Designing a minibinder against a Comamonadaceae hemerythrin

The target is a hemerythrin from Comamonadaceae, a member of a family of helical, iron-binding proteins. The site is a mostly helical surface, with both polar and hydrophobic side chains, and an adjoining loop.

Target sequence, possibly one domain of the protein: MNRIEWNDKLKIGLEEIDNQHHELVVIYNGLCDAIESRAGSAETLSILQQLGHYTSVHFATEEALMRMMEYPDYEAHKKAHDALIEELRRLVRLAEELPQGVNFQLVYLIKQWLSQHIMETDVQFVPHFIARGIKPTLQKKGWFSKFNLFSA

Starting binder, 69 residues: MLKKLTKKERKEVFKFVQKVYKKLKKKGKLNDEKAQKLFFKAITLKVYALQGKRDPKKYKEVKEIVKEI

The predicted pose of the binder on its target:
Amino acid sequence: MNRIEWNDKLKIGLEEIDNQHHELVVIYNGLCDAIESRAGSAETLSILQQLGHYTSVHFATEEALMRMMEYPDYEAHKKAHDALIEELRRLVRLAEELPQGVNFQLVYLIKQWLSQHIMETDVQFVPHFIARGIKPTLQKKGWFSKFNLFSA
Amino acid sequence: MLKKLTKKERKEVFKFVQKVYKKLKKKGKLNDEKAQKLFFKAITLKVYALQGKRDPKKYKEVKEIVKEI
């Protein structure tokens, strides 16, 4: 099964963003649950569309913050978000054409897509947000180690 | 089926973010952890309220959060 275990390694150290990433993982794991229970194409498509809707909310939130904080790589980050949204739209269209809806191959692609966003893309803006006055969470020890801010 | 915010809606979110950020800065609360959590939450709920659900509960929650800041 391709569920994602939510843990501290997935946290980037900004609590509300981490909460939103956690919600994305919950929705994704719910899709895995629906496929395992053979809930049918209508339910699995509904969950995939829910994931897409929440992803759009999440990316728009990050983009507004990046603009307000004057993040230097905003345009590149937004392009990455736009590409991820278009890929997710493509996956939804593919699932709508399948007789059984979302299948294991689509779940694998969605997992890779979600993991890349959480683990690689968003972490890049964190040092800038902290420098602009956003306070990291109490779990920031793992975050600082990940960025090597305290290493020689 | 995936709904992106329109250009007008993105402009509205950005203006809202600017308004709340300026309020926090004027009050000296940019480094206050509770105020930062409310700020992030208010932005997220504003975006959600705009994305075609137009949920009255979300609009009310945004207003309450902004008042608390």

All structures here are computed, and every change in binding is a model's prediction rather than a measurement. Each variant is built on, and compared with, the best design so far, called the working design.

With M1Q and G52E, the binder is predicted to bind the target more readily. Binder Q1 only grazes target Q49, as the methionine did, while E52 brushes target H53 where the glycine made no lasting contact. Binder F14 also reaches target M68. These light contacts do not show which swap helps, and both enter the working design.

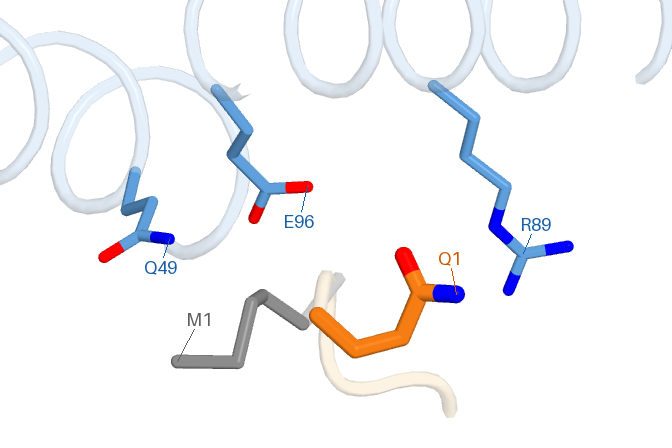
M1Q near target Q49, R89 and E96, with the old side chain in gray, the new one in orange and target residues in blue. Dashes in these pictures mark polar contacts in a single prediction; the text goes by what most predictions agree on, which may be fewer bonds.

Given F14Y, predicted binding drops. F14, in the binder's first helix, lies against target R67 and M68, whereas the tyrosine variant cannot be placed reliably on the target. The added hydroxyl may be hard to accommodate there, and F14 stays.

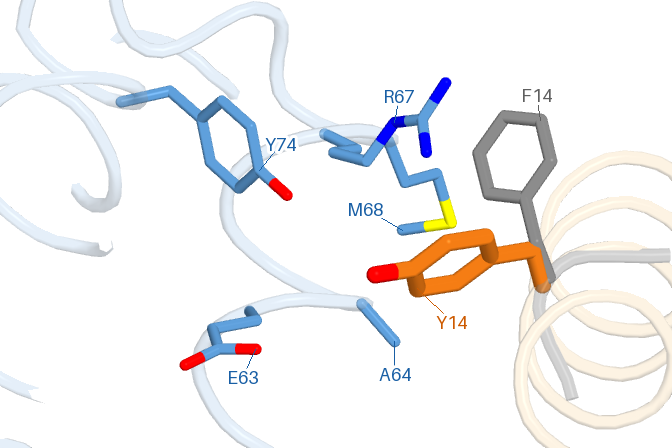
F14Y with target E63, A64, R67, M68 and Y74.

Variant T44I is modelled as a weaker binder. T44, in the binder's second helix, hydrogen-bonds to target Q20, and with isoleucine the binding arrangement becomes uncertain. Isoleucine cannot make that bond, and its branched shape may fit too poorly to compensate. The swap is dropped.

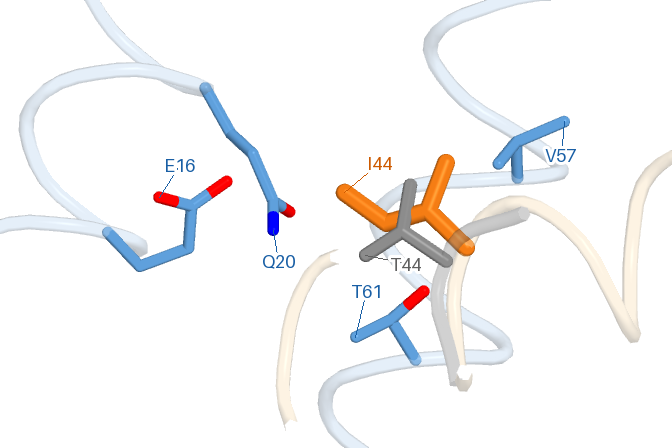
T44I with target E16, Q20, V57 and T61.

With Q1S, the binder is expected to bind about as before. Either side chain just skims target Q49, suggesting that the binder's first residue contributes little. Q1 remains.

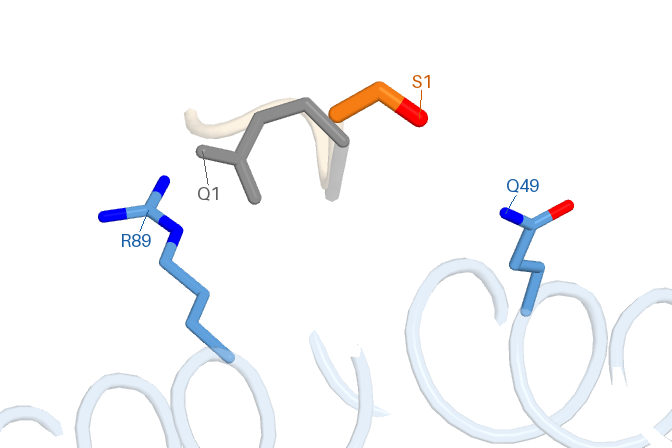
Q1S beside target Q49 and R89.

Given Q18W and Q36M, predicted binding falls sharply. Binder Q18 rests on target M68, while binder Q36 touches target I134 and hydrogen-bonds to the backbone of G133 and K135 in the same loop. The variant has no dependable placement. Methionine cannot replace those bonds and tryptophan adds considerable bulk, so either could be responsible. Neither is kept.

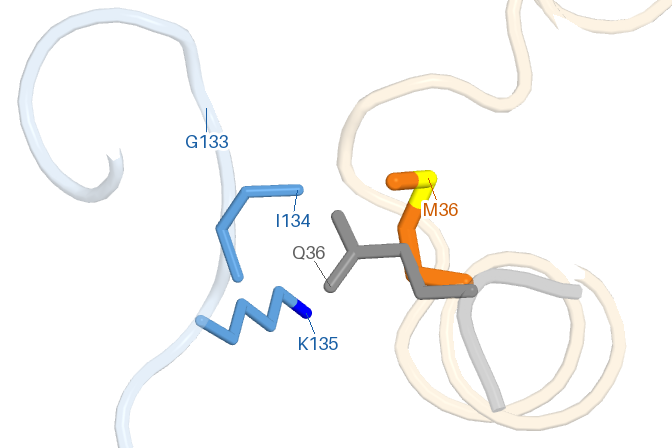
Q36M at target G133, I134 and K135.

Variant L2N is modelled as a much weaker binder. L2, in the binder's opening loop, nestles against target G52, L88 and R89, and with asparagine the model finds no convincing complex. A shorter, polar side chain probably fills this spot poorly, so L2 stays.

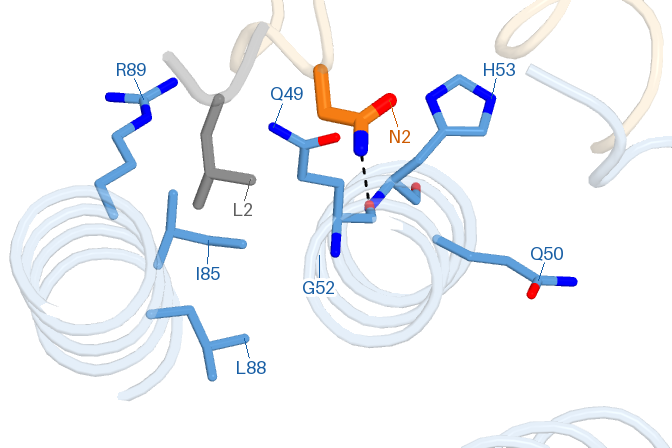
L2N among target G52, H53, I85, L88 and R89.

Carrying Y21F and Q51P, the binder is predicted to bind far less readily. Binder Y21 leans on target M68, and binder Q51 touches target H53 and hydrogen-bonds to S56. The variant's position on the target is unresolved. Proline could distort the end of the second helix, although the loss of the tyrosine hydroxyl may also matter. Both swaps are discarded.

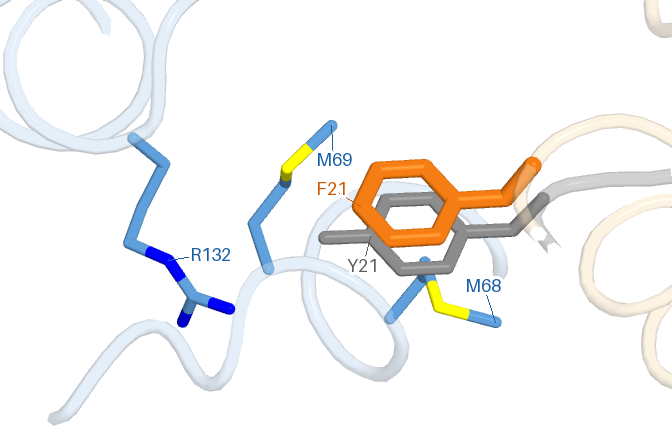
Y21F with target M68, M69 and R132.

Given K4E and F39Y, computed binding declines. In the binder's opening loop, E4 turns a like-charge encounter with target R89 into a salt bridge, while in the second helix Y39 keeps target L65 and adds M68. Binder R10 also pairs with target E63. However, binder F14 and Q18 lose target M68, and binder K3 loses its backbone hydrogen bond to target S56. These losses may outweigh the gains, and the pair is left out.

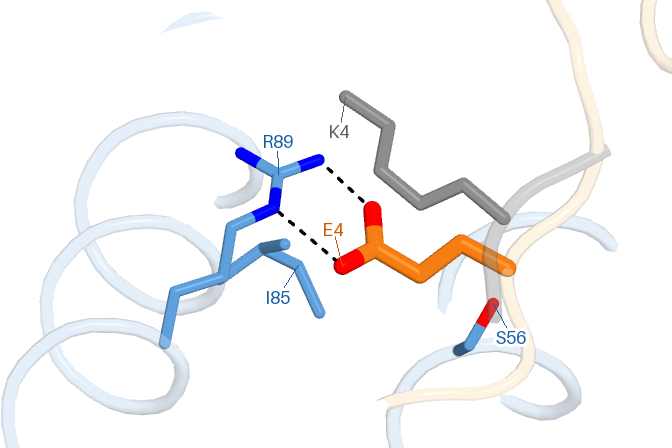
K4E with target S56, I85 and R89.

Variant E52D behaves much like the working design in the prediction. The shorter acid gives up a faint contact with target H53, while binder L5 picks up target A60. The contact with H53 appears to count for little, and E52 is retained.

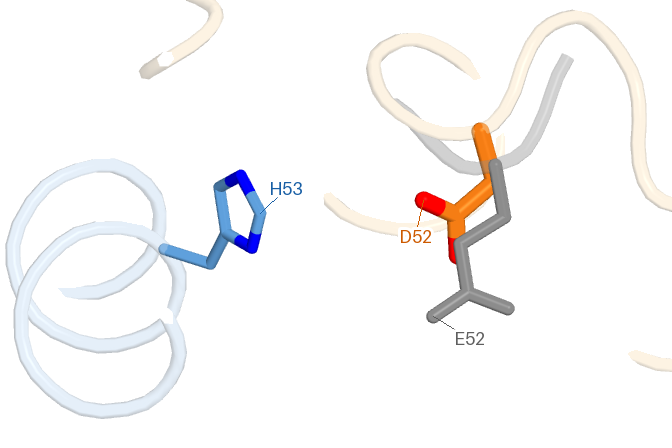
E52D beside target H53.

With F40L, the binder is expected to bind much less readily. F40, in the binder's second helix, sits among target E16, I17, L65 and I134, and the leucine variant yields no trustworthy complex. Leucine is hydrophobic too, but probably lacks the size and flat shape to fill this hollow. F40 stays.

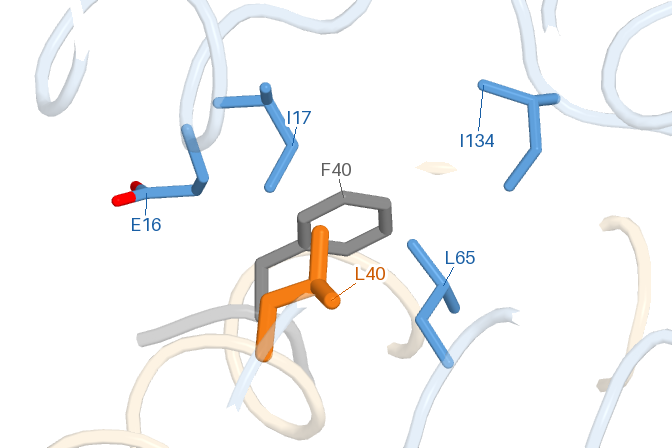
F40L among target E16, I17, L65 and I134.

Given V17A and Q51L, predicted binding rises markedly. In the binder's first helix, A17 still touches target M68 with less bulk. In the second, L51 trades the glutamine's contact with target H53 and hydrogen bond to S56 for close contact with S56 and V57. Binder K4 and L5 gain target I85 and A60, respectively. Leucine suits a valine neighbor, and alanine may let the helix settle closer, but neither is tested alone. Both join the working design.

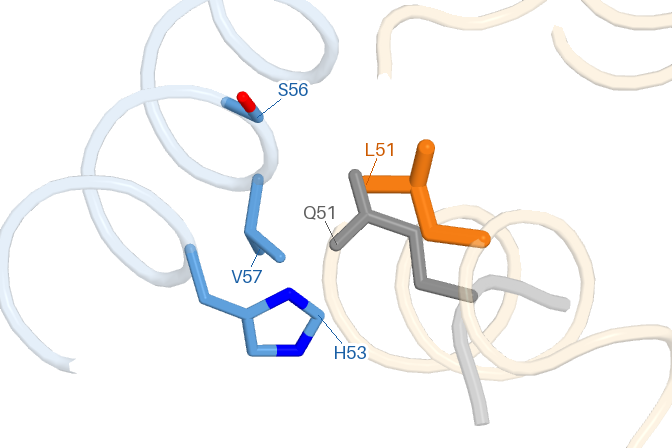
Q51L with target H53, S56 and V57.

Variant K4M with A17K is modelled as a much poorer binder. Binder K4 forms a salt bridge with target D82 and touches I85, while binder A17 faces target M68. The variant cannot be positioned with any certainty. Losing the salt bridge could explain this, as could forcing a long, charged side chain against methionine. Neither swap is adopted.

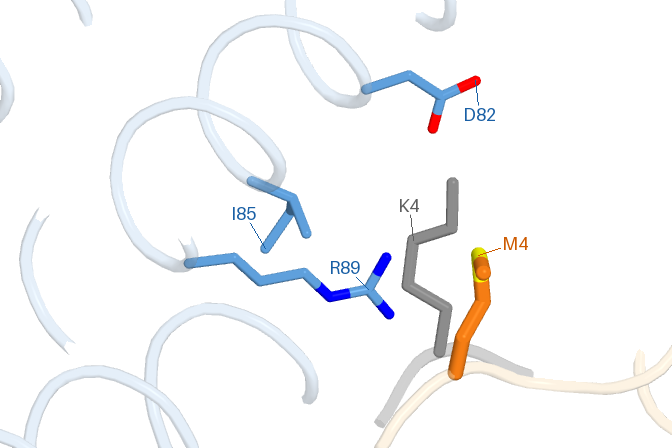
K4M, laid onto the earlier design's pose, with target D82, I85 and R89.

With F40Y, the binder is predicted to bind far less readily. The ring still meets target E16, L65 and I134 but loses I17, and target M68 exchanges binder Q18 for F39. A hydroxyl is probably unwelcome in this largely hydrophobic hollow. Taken with F40L, this points to a close fit for phenylalanine, which remains.

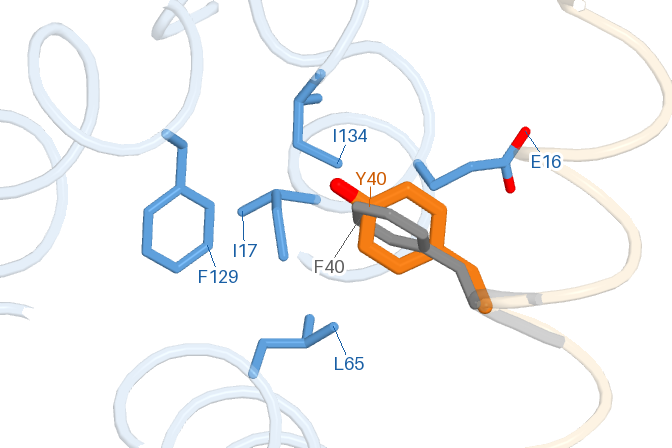
F40Y among target E16, I17, L65, F129 and I134.

Given K3Y and Q18W, computed binding drops steeply. Binder Y3 keeps the backbone hydrogen bond to target S56 and adds contacts with G52 and H53. Binder W18 stays on target M68, but neighboring A17 loses it. The contacts do not readily explain so large a fall. Q18W appears in both this and an earlier weakened variant, which casts suspicion on its bulk without isolating it. Both swaps are set aside.

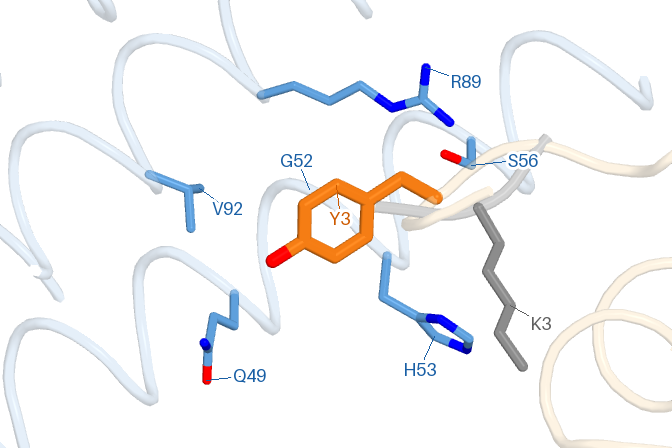
K3Y with target G52, H53, S56 and R89.

Variant L30N with T44F is modelled as roughly equivalent to the working design. Binder N30 loses the leucine's slight contact with target G133, and binder Q36 loses its hydrogen bond to that residue. Binder F44 replaces the hydrogen bond to target Q20 with contacts across Q20, Y54 and V57. That bond therefore seems dispensable, with the broad ring perhaps compensating where isoleucine could not. The working design is unchanged.

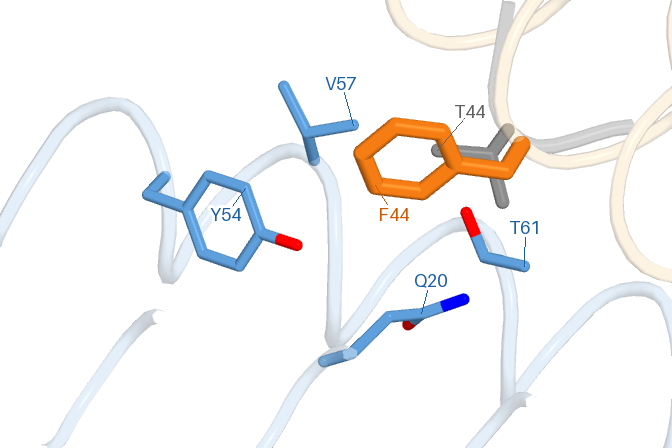
T44F with target Q20, Y54, V57 and T61.

Carrying L2H and F14E, the binder is expected to bind much less readily. Binder H2 keeps target G52 and the backbone hydrogen bond to R89, and reaches V92, but no longer lies against L88 or R89. Binder E14 gains a salt bridge with target R67 but loses M68, and binder K4's bridge to target D82 disappears. The new charge pair apparently cannot make up for the lost contacts. Neither swap is carried forward.

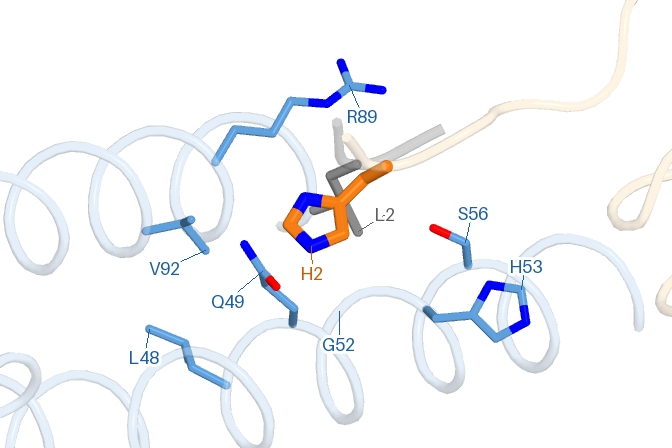
L2H with target G52, H53, R89 and V92.

Given N31G, predicted binding rises. N31, in the loop between the binder's first two helices, only brushes target G133 and K135, whereas G31 forms a backbone-to-backbone hydrogen bond with G133 as binder Q36 gives up its own. Binder Y21 now bonds to the backbone of target R132, and binder V13 and F39 gain target A64 and M68, respectively. Glycine's small size and flexibility probably let the two loops approach more closely. The swap is kept.

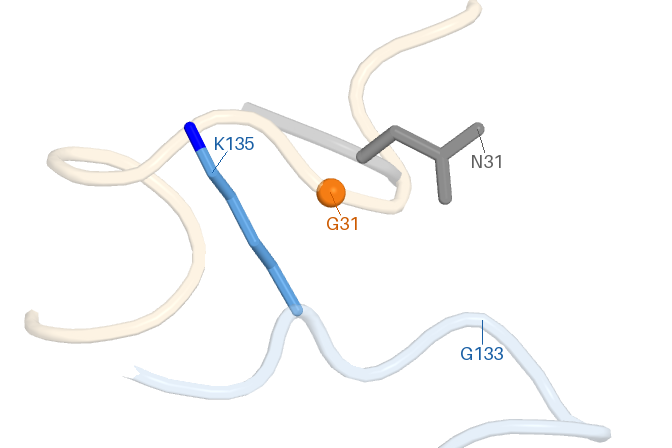
N31G beside target G133 and K135.

The best design overall carries M1Q, V17A, N31G, Q51L and G52E. It is predicted to bind far better than the start, with a confidently modelled interface.

Final binder: QLKKLTKKERKEVFKFAQKVYKKLKKKGKLGDEKAQKLFFKAITLKVYALLEKRDPKKYKEVKEIVKEI

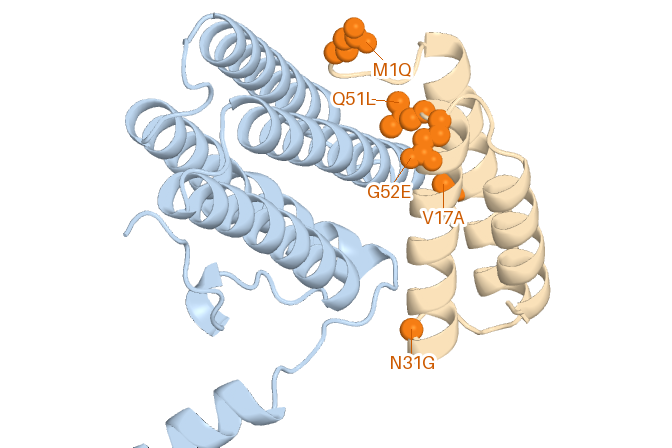
The final complex, with the target in pale blue, the binder in pale orange and side chains that differ from the start as orange spheres.

Against this target, the predictions favor well-fitted hydrophobic side chains: binder F40 among target I17, L65 and I134, binder L2 against target G52, L88 and R89, and binder F14 over target R67 and M68. They also favor a small residue at binder position 17, facing target M68, together with leucine at 51, by target V57. At the target loop, they favor backbone hydrogen bonds, with glycine at binder position 31; binder Y21 and Q36 also bond there, though their individual value is untested. Binder positions 1 and 52 tolerate the modest changes tried, and 44 appears to accept threonine or phenylalanine more readily than isoleucine.

The predictions argue against polar residues at binder position 2, hydroxyls on the rings at 14 and 40, and a smaller side chain at 40. Lysine at 17, tryptophan at 18 and proline at 51 are also suspect, though each appears only in paired swaps. A new salt bridge does not by itself signal better predicted binding when hydrophobic contacts around target M68 are lost.